User: The target is a MoaD/ThiS family protein from Desulfurococcaceae.

Target sequence: MPRIIVEYKMWLREKIGKEYEELELSPGSTLADLVTELVSKYSVLKNIMGDHGGTGLITLVNGRTVPSNYVLKDGDKVIVLPPVSGG

Starting nanobody, numbered sequentially along the chain: EVQLVESGGGLVQAGGSLRLSCAASGRTSSIYAMGWFRQAPGKERTFVARISLNTGIRYYADSVKGRFTISRDNAKNTVYLQMNSLKPEDTAIYYCAADLGTNDGDEYDYWGQGTQVTVSS

Computed backbone of the complex, before any changes:
Amino acid sequence: MPRIIVEYKMWLREKIGKEYEELELSPGSTLADLVTELVSKYSVLKNIMGDHGGTGLITLVNGRTVPSNYVLKDGDKVIVLPPVSGG
Amino acid sequence: EVQLVESGGGLVQAGGSLRLSCAASGRTSSIYAMGWFRQAPGKERTFVARISLNTGIRYYADSVKGRFTISRDNAKNTVYLQMNSLKPEDTAIYYCAADLGTNDGDEYDYWGQGTQVTVSS
Repeated sequence: MPRIIVEYKMWLREKIGKEYEELELSPGSTLADLVTELVSKYSVLKNIMGDHGGTGLITLVNGRTVPSNYVLKDGDKVIVLPPVSGG
Repeated sequence: EVQLVESGGGLVQAGGSLRLSCAASGRTSSIYAMGWFRQAPGKERTFVARISLNTGIRYYADSVKGRFTISRDNAKNTVYLQMNSLKPEDTAIYYCAADLGTNDGDEYDYWGQGTQVTVSS
């Protein structure tokens, strides 16, 4: 089963209360499946997604953007960033 | 108004296996996740494993990765902890916990009574 590390950046670290966590996924799990789990676990992420029409959360897999249907692999590192606050 | 009952603890030799069960009753439809914690003599209660009931995504403490597996049976509101390759340092009271999702993140709302696991060398 794939094991991944999720890192929370900027002010998300404080809201979530941790810098990172390791998760074990079912084989074939996608980035979209991971985002569904994280927004269910953390209200701050759910609010970000609701405020931005479901596209406000910024994710990088191994340092790059990927499609939401990207299948996560063992050892992938997913960085979660908040949206840039526009004035 | 959620009750958790652990079972399956006991005495086992090092290298052996045990399977713990935790049955949830009451307002179980509100449970977002369930997990296992353990408390060794003279130590604080520490995290062992968690499973999110809807997604099946699993979380493990470093000390048990590769040896313990958490799983679920949502039809019965039961979670299991399969403990393989047991070591004397796994000796502890194991507690089941339920997270209703009303607290953010890693807070748990309900706790079971605990079941003793003793691993002899």

Expert: All structures and all statements about binding here come from computation, not measurement.

User: What does N103Y do in the nanobody's CDR3?

Expert: It is predicted to bind better than the starting design and becomes the template, the best design so far, on which new variants are built. Neither Asn103 nor the larger, aromatic Tyr103 keeps a steady contact with the target, so the contacts do not explain the gain.

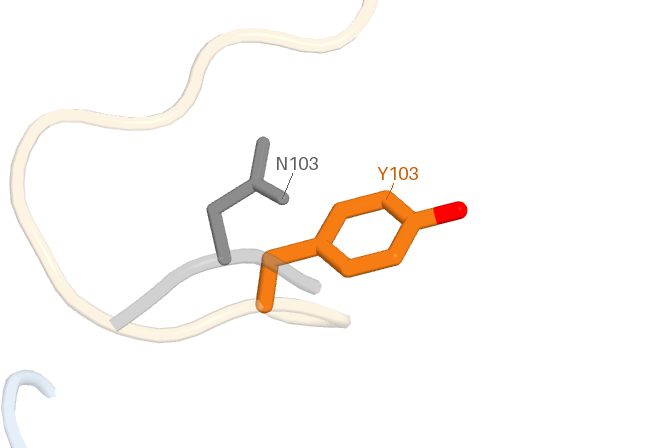
N103Y has no target residue close enough to draw; close-ups show the old side chain in gray, the new one in orange and target residues in blue. Only one of the repeated predictions is pictured each time, with dashes for its possible hydrogen bonds; the description keeps to bonds found in a majority of the models.

User: What about Y59H + G105E?

Expert: The predicted effect is strongly negative, and the template stays. In CDR2, Tyr59 rests against the target's Leu23, Glu37 and Lys41 and hydrogen bonds to Glu37. In CDR3, Gly105 makes a backbone-to-backbone hydrogen bond with the target's Lys41. The variant has no reliable placement on the target. Histidine may lack tyrosine's reach, or glutamate may not fit the backbone shape that glycine allows, but the two cannot be separated.

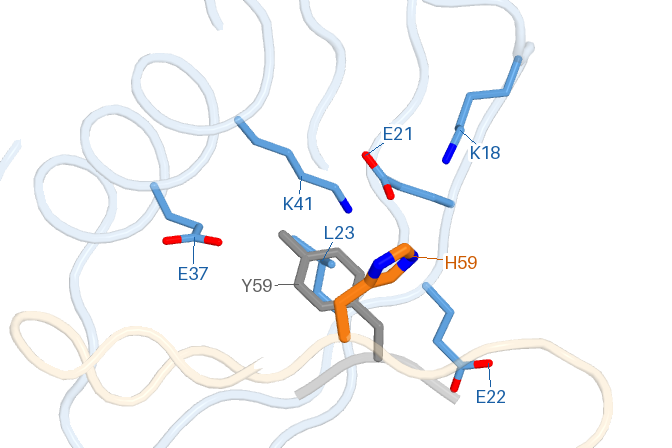
Y59H is shown with the target's Lys18, Glu21, Glu22, Leu23, Glu37 and Lys41.

User: How does S52K + R58N fare?

Expert: It underperforms badly in silico and is dropped. Both positions are in CDR2, where Ser52 hydrogen bonds to the target's Glu37 and Arg58 pairs its backbone with that of the target's Glu24. Afterwards the binding mode is too uncertain to read. Lysine complements glutamate in charge, but it may be too long for a spot where a small hydroxyl already reaches. Either substitution could be responsible.

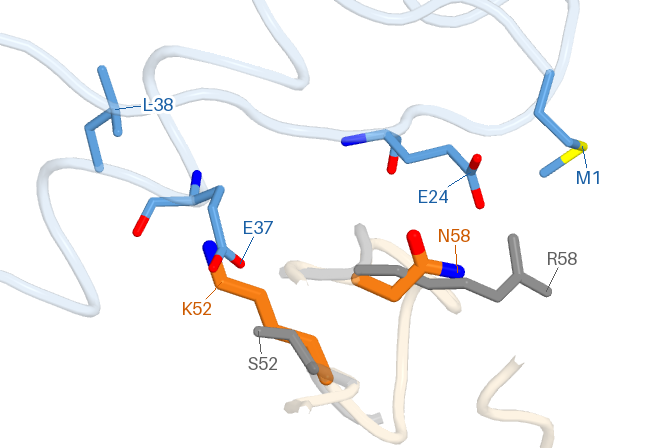
S52K + R58N is laid onto the template's pose, with the target's Met1, Glu24, Glu37 and Leu38.

User: And R58L on its own?

Expert: This is expected to hurt a great deal, so Arg58 stays. The variant no longer docks convincingly. Leucine could in principle keep the backbone bond to the target's Glu24, so that contact alone does not explain the loss. Both leucine and asparagine remove a positive charge beside an acidic target residue, which suggests that the arginine side chain matters too.

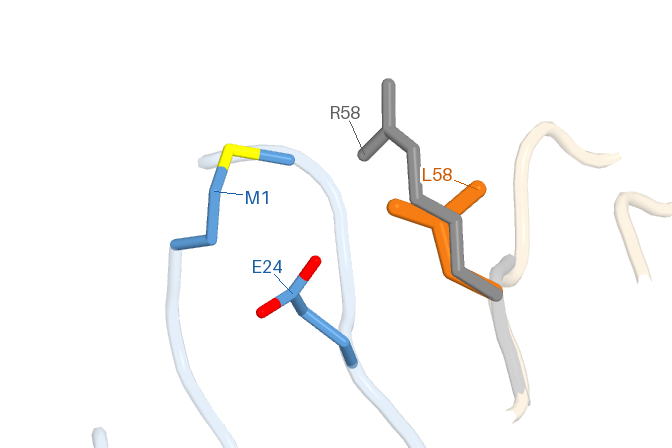
R58L is laid onto the template's pose, near the target's Met1 and Glu24.

User: What happens with I57F + D106Q?

Expert: The pair is predicted to bind much worse and is not kept. Ile57 in CDR2 nestles against the target's Leu23, Leu25 and Glu37, while Asp106 in CDR3 forms a salt bridge with the target's Lys18. No dependable pose emerges for the variant. A rigid phenyl ring may fit the leucine patch poorly, and neutral glutamine cannot form the salt bridge, though the share of each is unknown.

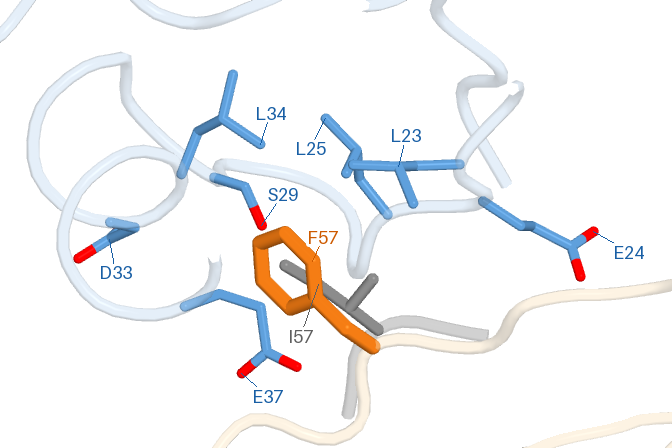
I57F is shown with the target's Leu23, Glu24, Leu25, Ser29, Asp33, Leu34 and Glu37.

User: What does D104Q do?

Expert: It has a large negative predicted effect, and the template is unchanged. Asp104 in CDR3 lies against the target's Ser43 and hydrogen bonds to both its side chain and its backbone. With Gln104, the nanobody's position becomes uncertain. A short carboxylate is well suited to accepting bonds from a hydroxyl and a neighboring backbone amide, and a longer, neutral side chain probably cannot reproduce that arrangement.

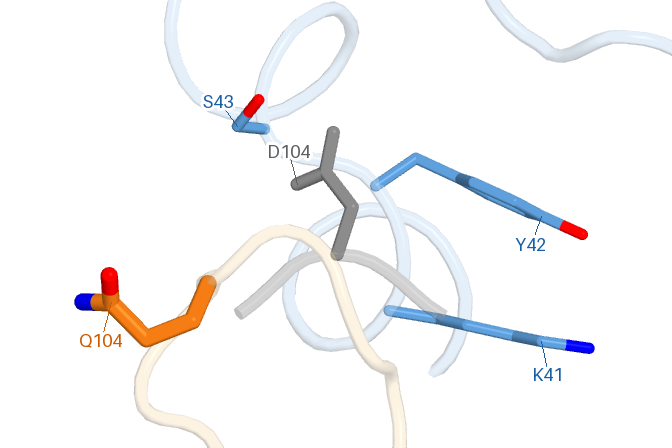
D104Q is laid onto the template's pose, beside the target's Lys41, Tyr42 and Ser43.

User: How about I57V + D104S?

Expert: In silico it falls far below the template and is set aside, with no trustworthy pose to inspect. Valine offers less surface than Ile57 to the target's Leu23 and Leu25. Serine, like glutamine, lacks the carboxylate that Asp104 presents to the target's Ser43. That fits a need for aspartate, although the valine may also contribute.

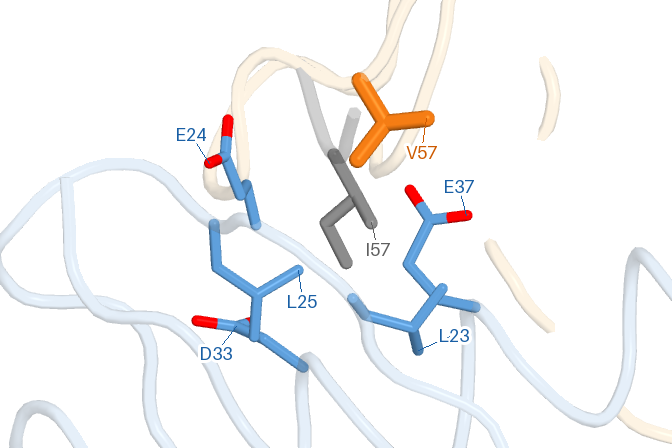
I57V is shown with the target's Leu23, Glu24, Leu25, Asp33 and Glu37.

User: What is the effect of T55V?

Expert: Predicted binding is much worse, so Thr55 remains. This CDR2 residue both touches the target's Glu37 and hydrogen bonds to it, whereas the valine variant finds no clear binding mode. Valine has nearly the same shape as threonine, with a methyl in place of the hydroxyl. The comparison therefore points to the hydroxyl as the important feature.

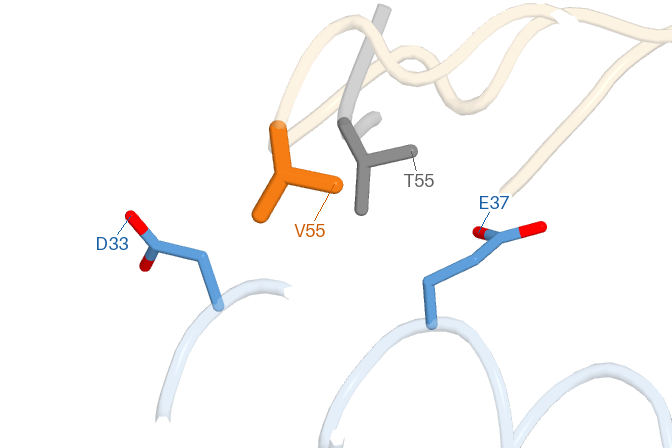
T55V is shown beside the target's Asp33 and Glu37.

User: And T55E + G56L?

Expert: Together they are expected to hurt severely, and neither is carried forward. The modelled complex is unreliable. Glutamate also removes the Thr55 hydroxyl, and it would put a negative charge beside the target's Glu37. Gly56 only grazes the target's Glu24 and Ser26, but leucine could crowd that spot or strain CDR2. The valine result suggests that losing the hydroxyl could be enough, leaving the role of Leu56 open.

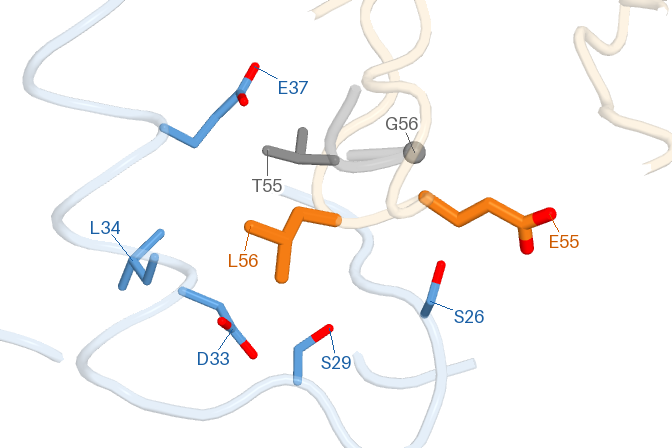
T55E + G56L is shown with the target's Ser26, Ser29, Asp33, Leu34 and Glu37.

User: What does G101Y do in CDR3?

Expert: It underperforms by a wide margin in silico and is discarded. Gly101 has no lasting contact with the target, yet the tyrosine variant cannot be placed with confidence. No lost contact accounts for this. The loop may need glycine's flexibility or small size to position residues 104 to 106.

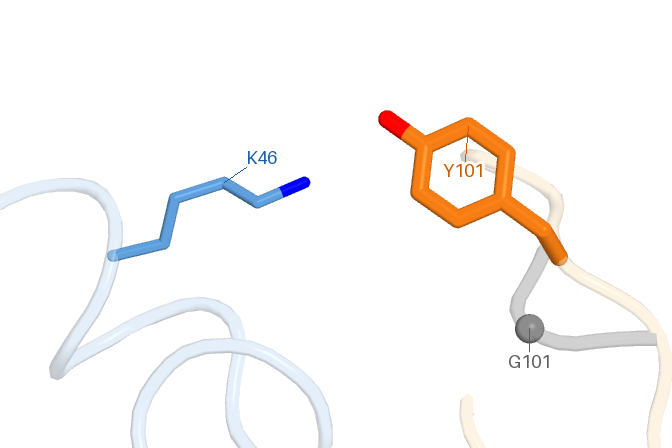
G101Y is laid onto the template's pose, near the target's Lys46.

User: How does N54I + Y108F compare?

Expert: It outperforms the template in silico and takes its place, keeping Tyr103. Both substitutions make the side chain more hydrophobic, but neither position 54 in CDR2 nor position 108 in CDR3 steadily touches the target, before or after. Elsewhere, the nanobody's Arg50 now leans on the target's Lys41. The gain may reflect a small adjustment of the loops, and it cannot be assigned to either substitution.

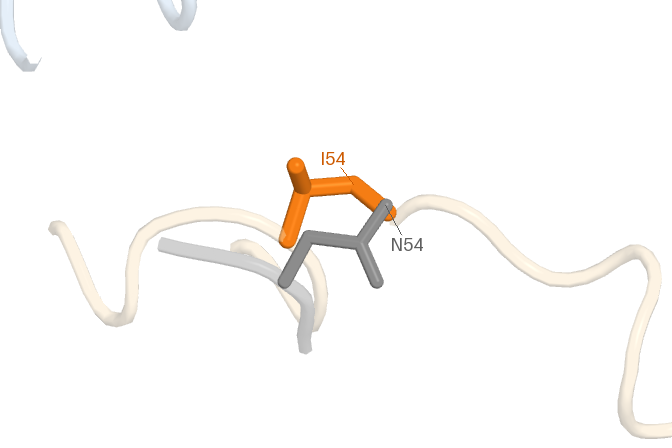
N54I is shown, with no target residue near enough to draw.

User: What about I57F + Y59L?

Expert: The effect on predicted binding is sharply negative, so the template holds. In it, Ile57 contacts the target's Leu23, Leu25, Leu34 and Glu37, while Tyr59 lies against Glu21, Leu23, Glu37 and Lys41. The variant's docking is unresolved. Leu59 cannot make tyrosine's hydrogen bond to Glu37, and Phe57 again changes the shape offered to the leucines. Both are plausible causes, and neither is isolated.

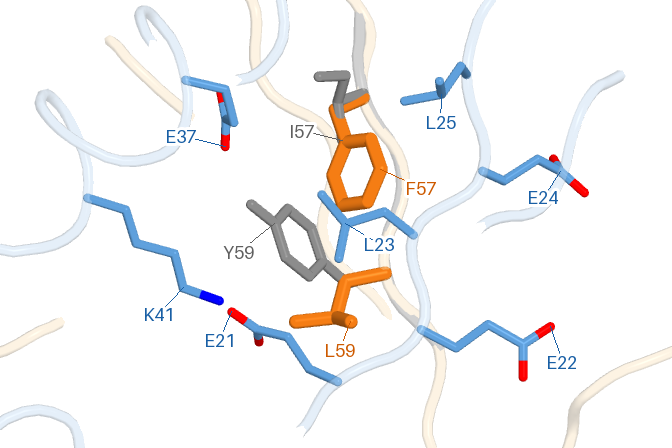
I57F + Y59L is laid onto the template's pose, with the target's Glu21, Glu22, Leu23, Glu24, Leu25, Glu37 and Lys41.

User: What happens with D109N?

Expert: The predicted effect is about neutral, and the template keeps Asp109. Neither aspartate nor asparagine at this CDR3 position holds a contact with the target, which may be why removing the charge matters so little.

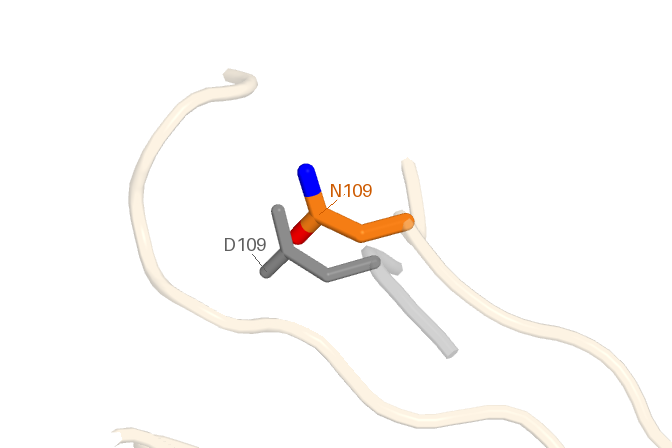
D109N is shown, with no target residue within drawing range.

User: How does Y32R + E107N do?

Expert: It is expected to help, and it becomes the new template. Tyr32 in CDR1 contacts the target's Glu37 and Ser40 in the starting design, but has no steady partner in the template this variant is built on. Arg32 hydrogen bonds to the backbone of the target's Ser40, a job that suits a long, flexible donor. Position 107 in CDR3 makes no regular contact as either glutamate or asparagine. The new bond is a plausible reason for the gain, but E107N may contribute.

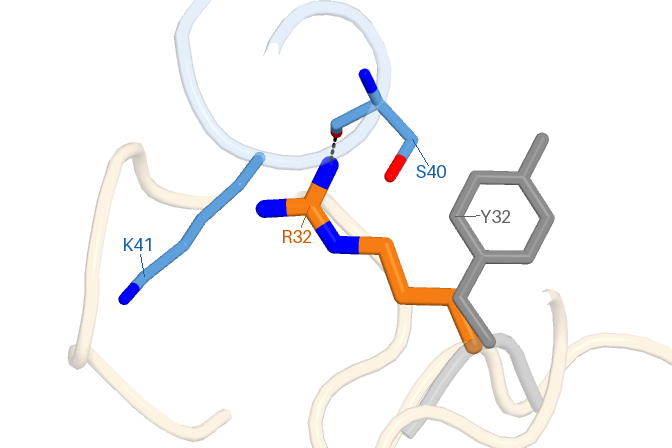
Y32R is shown with the target's Ser40 and Lys41.

User: And L100K?

Expert: It performs about the same in silico, so Leu100 stays. Neither side chain at this CDR3 position engages the target consistently, which fits the tolerance for swapping a hydrophobic residue for a charged one.

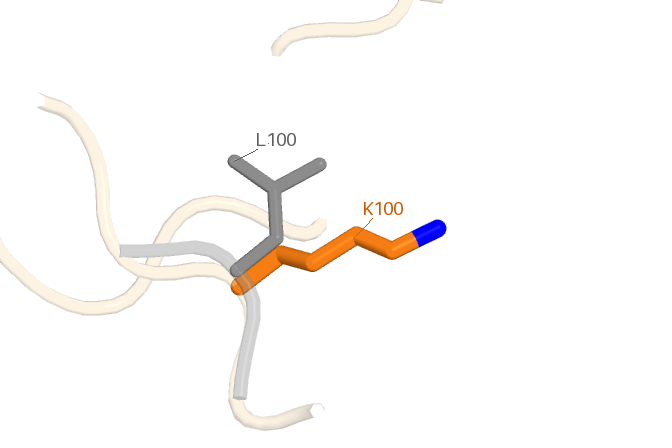
L100K is shown, with no target residue nearby to draw.

User: What does Y59R do?

Expert: It is predicted to bind far worse and is not adopted. Arg59 still touches the target's Leu23, but loses tyrosine's packing on Glu21, Glu37 and Lys41 and its hydrogen bond to Glu37. It also brings a positive charge close to the target's Lys18 and Lys41. The nanobody's Arg50 gives up its packing on Lys41 and gains a salt bridge with Glu37, which does not make up the loss. Alongside the histidine and leucine variants, this suggests that the site needs tyrosine's combination of ring and hydroxyl.

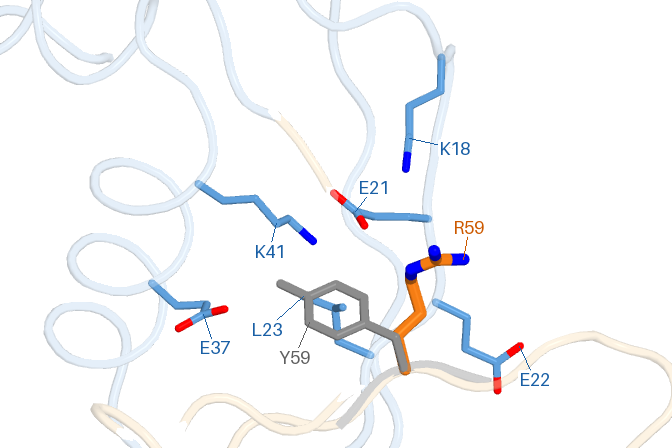
Y59R is shown among the target's Lys18, Glu21, Glu22, Leu23, Glu37 and Lys41.

User: Which design is best overall, and what does this target want from a binder?

Expert: The best carries Y32R + N54I + N103Y + E107N + Y108F. It is predicted to bind far better than the starting design, with a confidently modelled interface.

Final sequence: EVQLVESGGGLVQAGGSLRLSCAASGRTSSIRAMGWFRQAPGKERTFVARISLITGIRYYADSVKGRFTISRDNAKNTVYLQMNSLKPEDTAIYYCAADLGTYDGDNFDYWGQGTQVTVSS

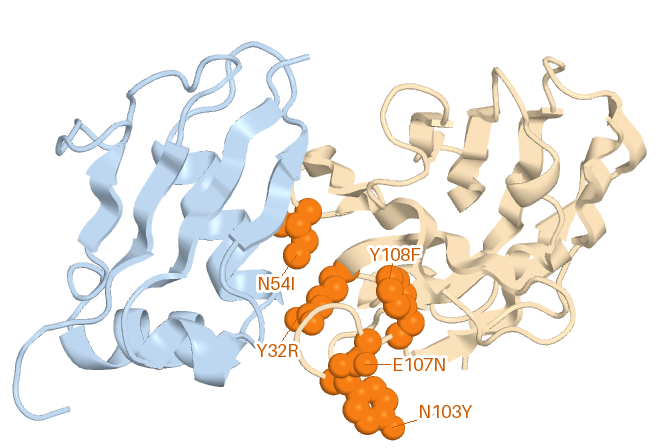
The final complex has the target in pale blue, the nanobody in pale orange and the side chains that differ from the start as orange spheres.

The predictions favor preserving the CDR2 core. The target's Glu37 takes hydrogen bonds from the hydroxyl-bearing Ser52, Thr55 and Tyr59, and its Leu23, Leu25 and Leu34 meet the branched, hydrophobic Ile57. Arg58 pairs with the target's Glu24 through the backbone and, in this design, a salt bridge. From the framework, Tyr60 rests on Glu24 and Lys65 forms a salt bridge with the target's Glu22.

In CDR3, the models favor the short, acidic Asp104 against the target's Ser43 and a glycine at 101. They also retain Gly105 against the backbone of the target's Lys41, and Asp106 paired with its Lys18 and Lys41. Support for positions 52, 57, 105 and 106 is less direct, since they change only in combinations.

The predicted gains come from positions outside this core, and of those only Arg32 steadily touches the target, at the Ser40 backbone. The predictions argue against removing the hydroxyls around Glu37, placing a positive charge at 59 near the target's lysines, replacing Arg58 or Asp104, and adding bulk at 101.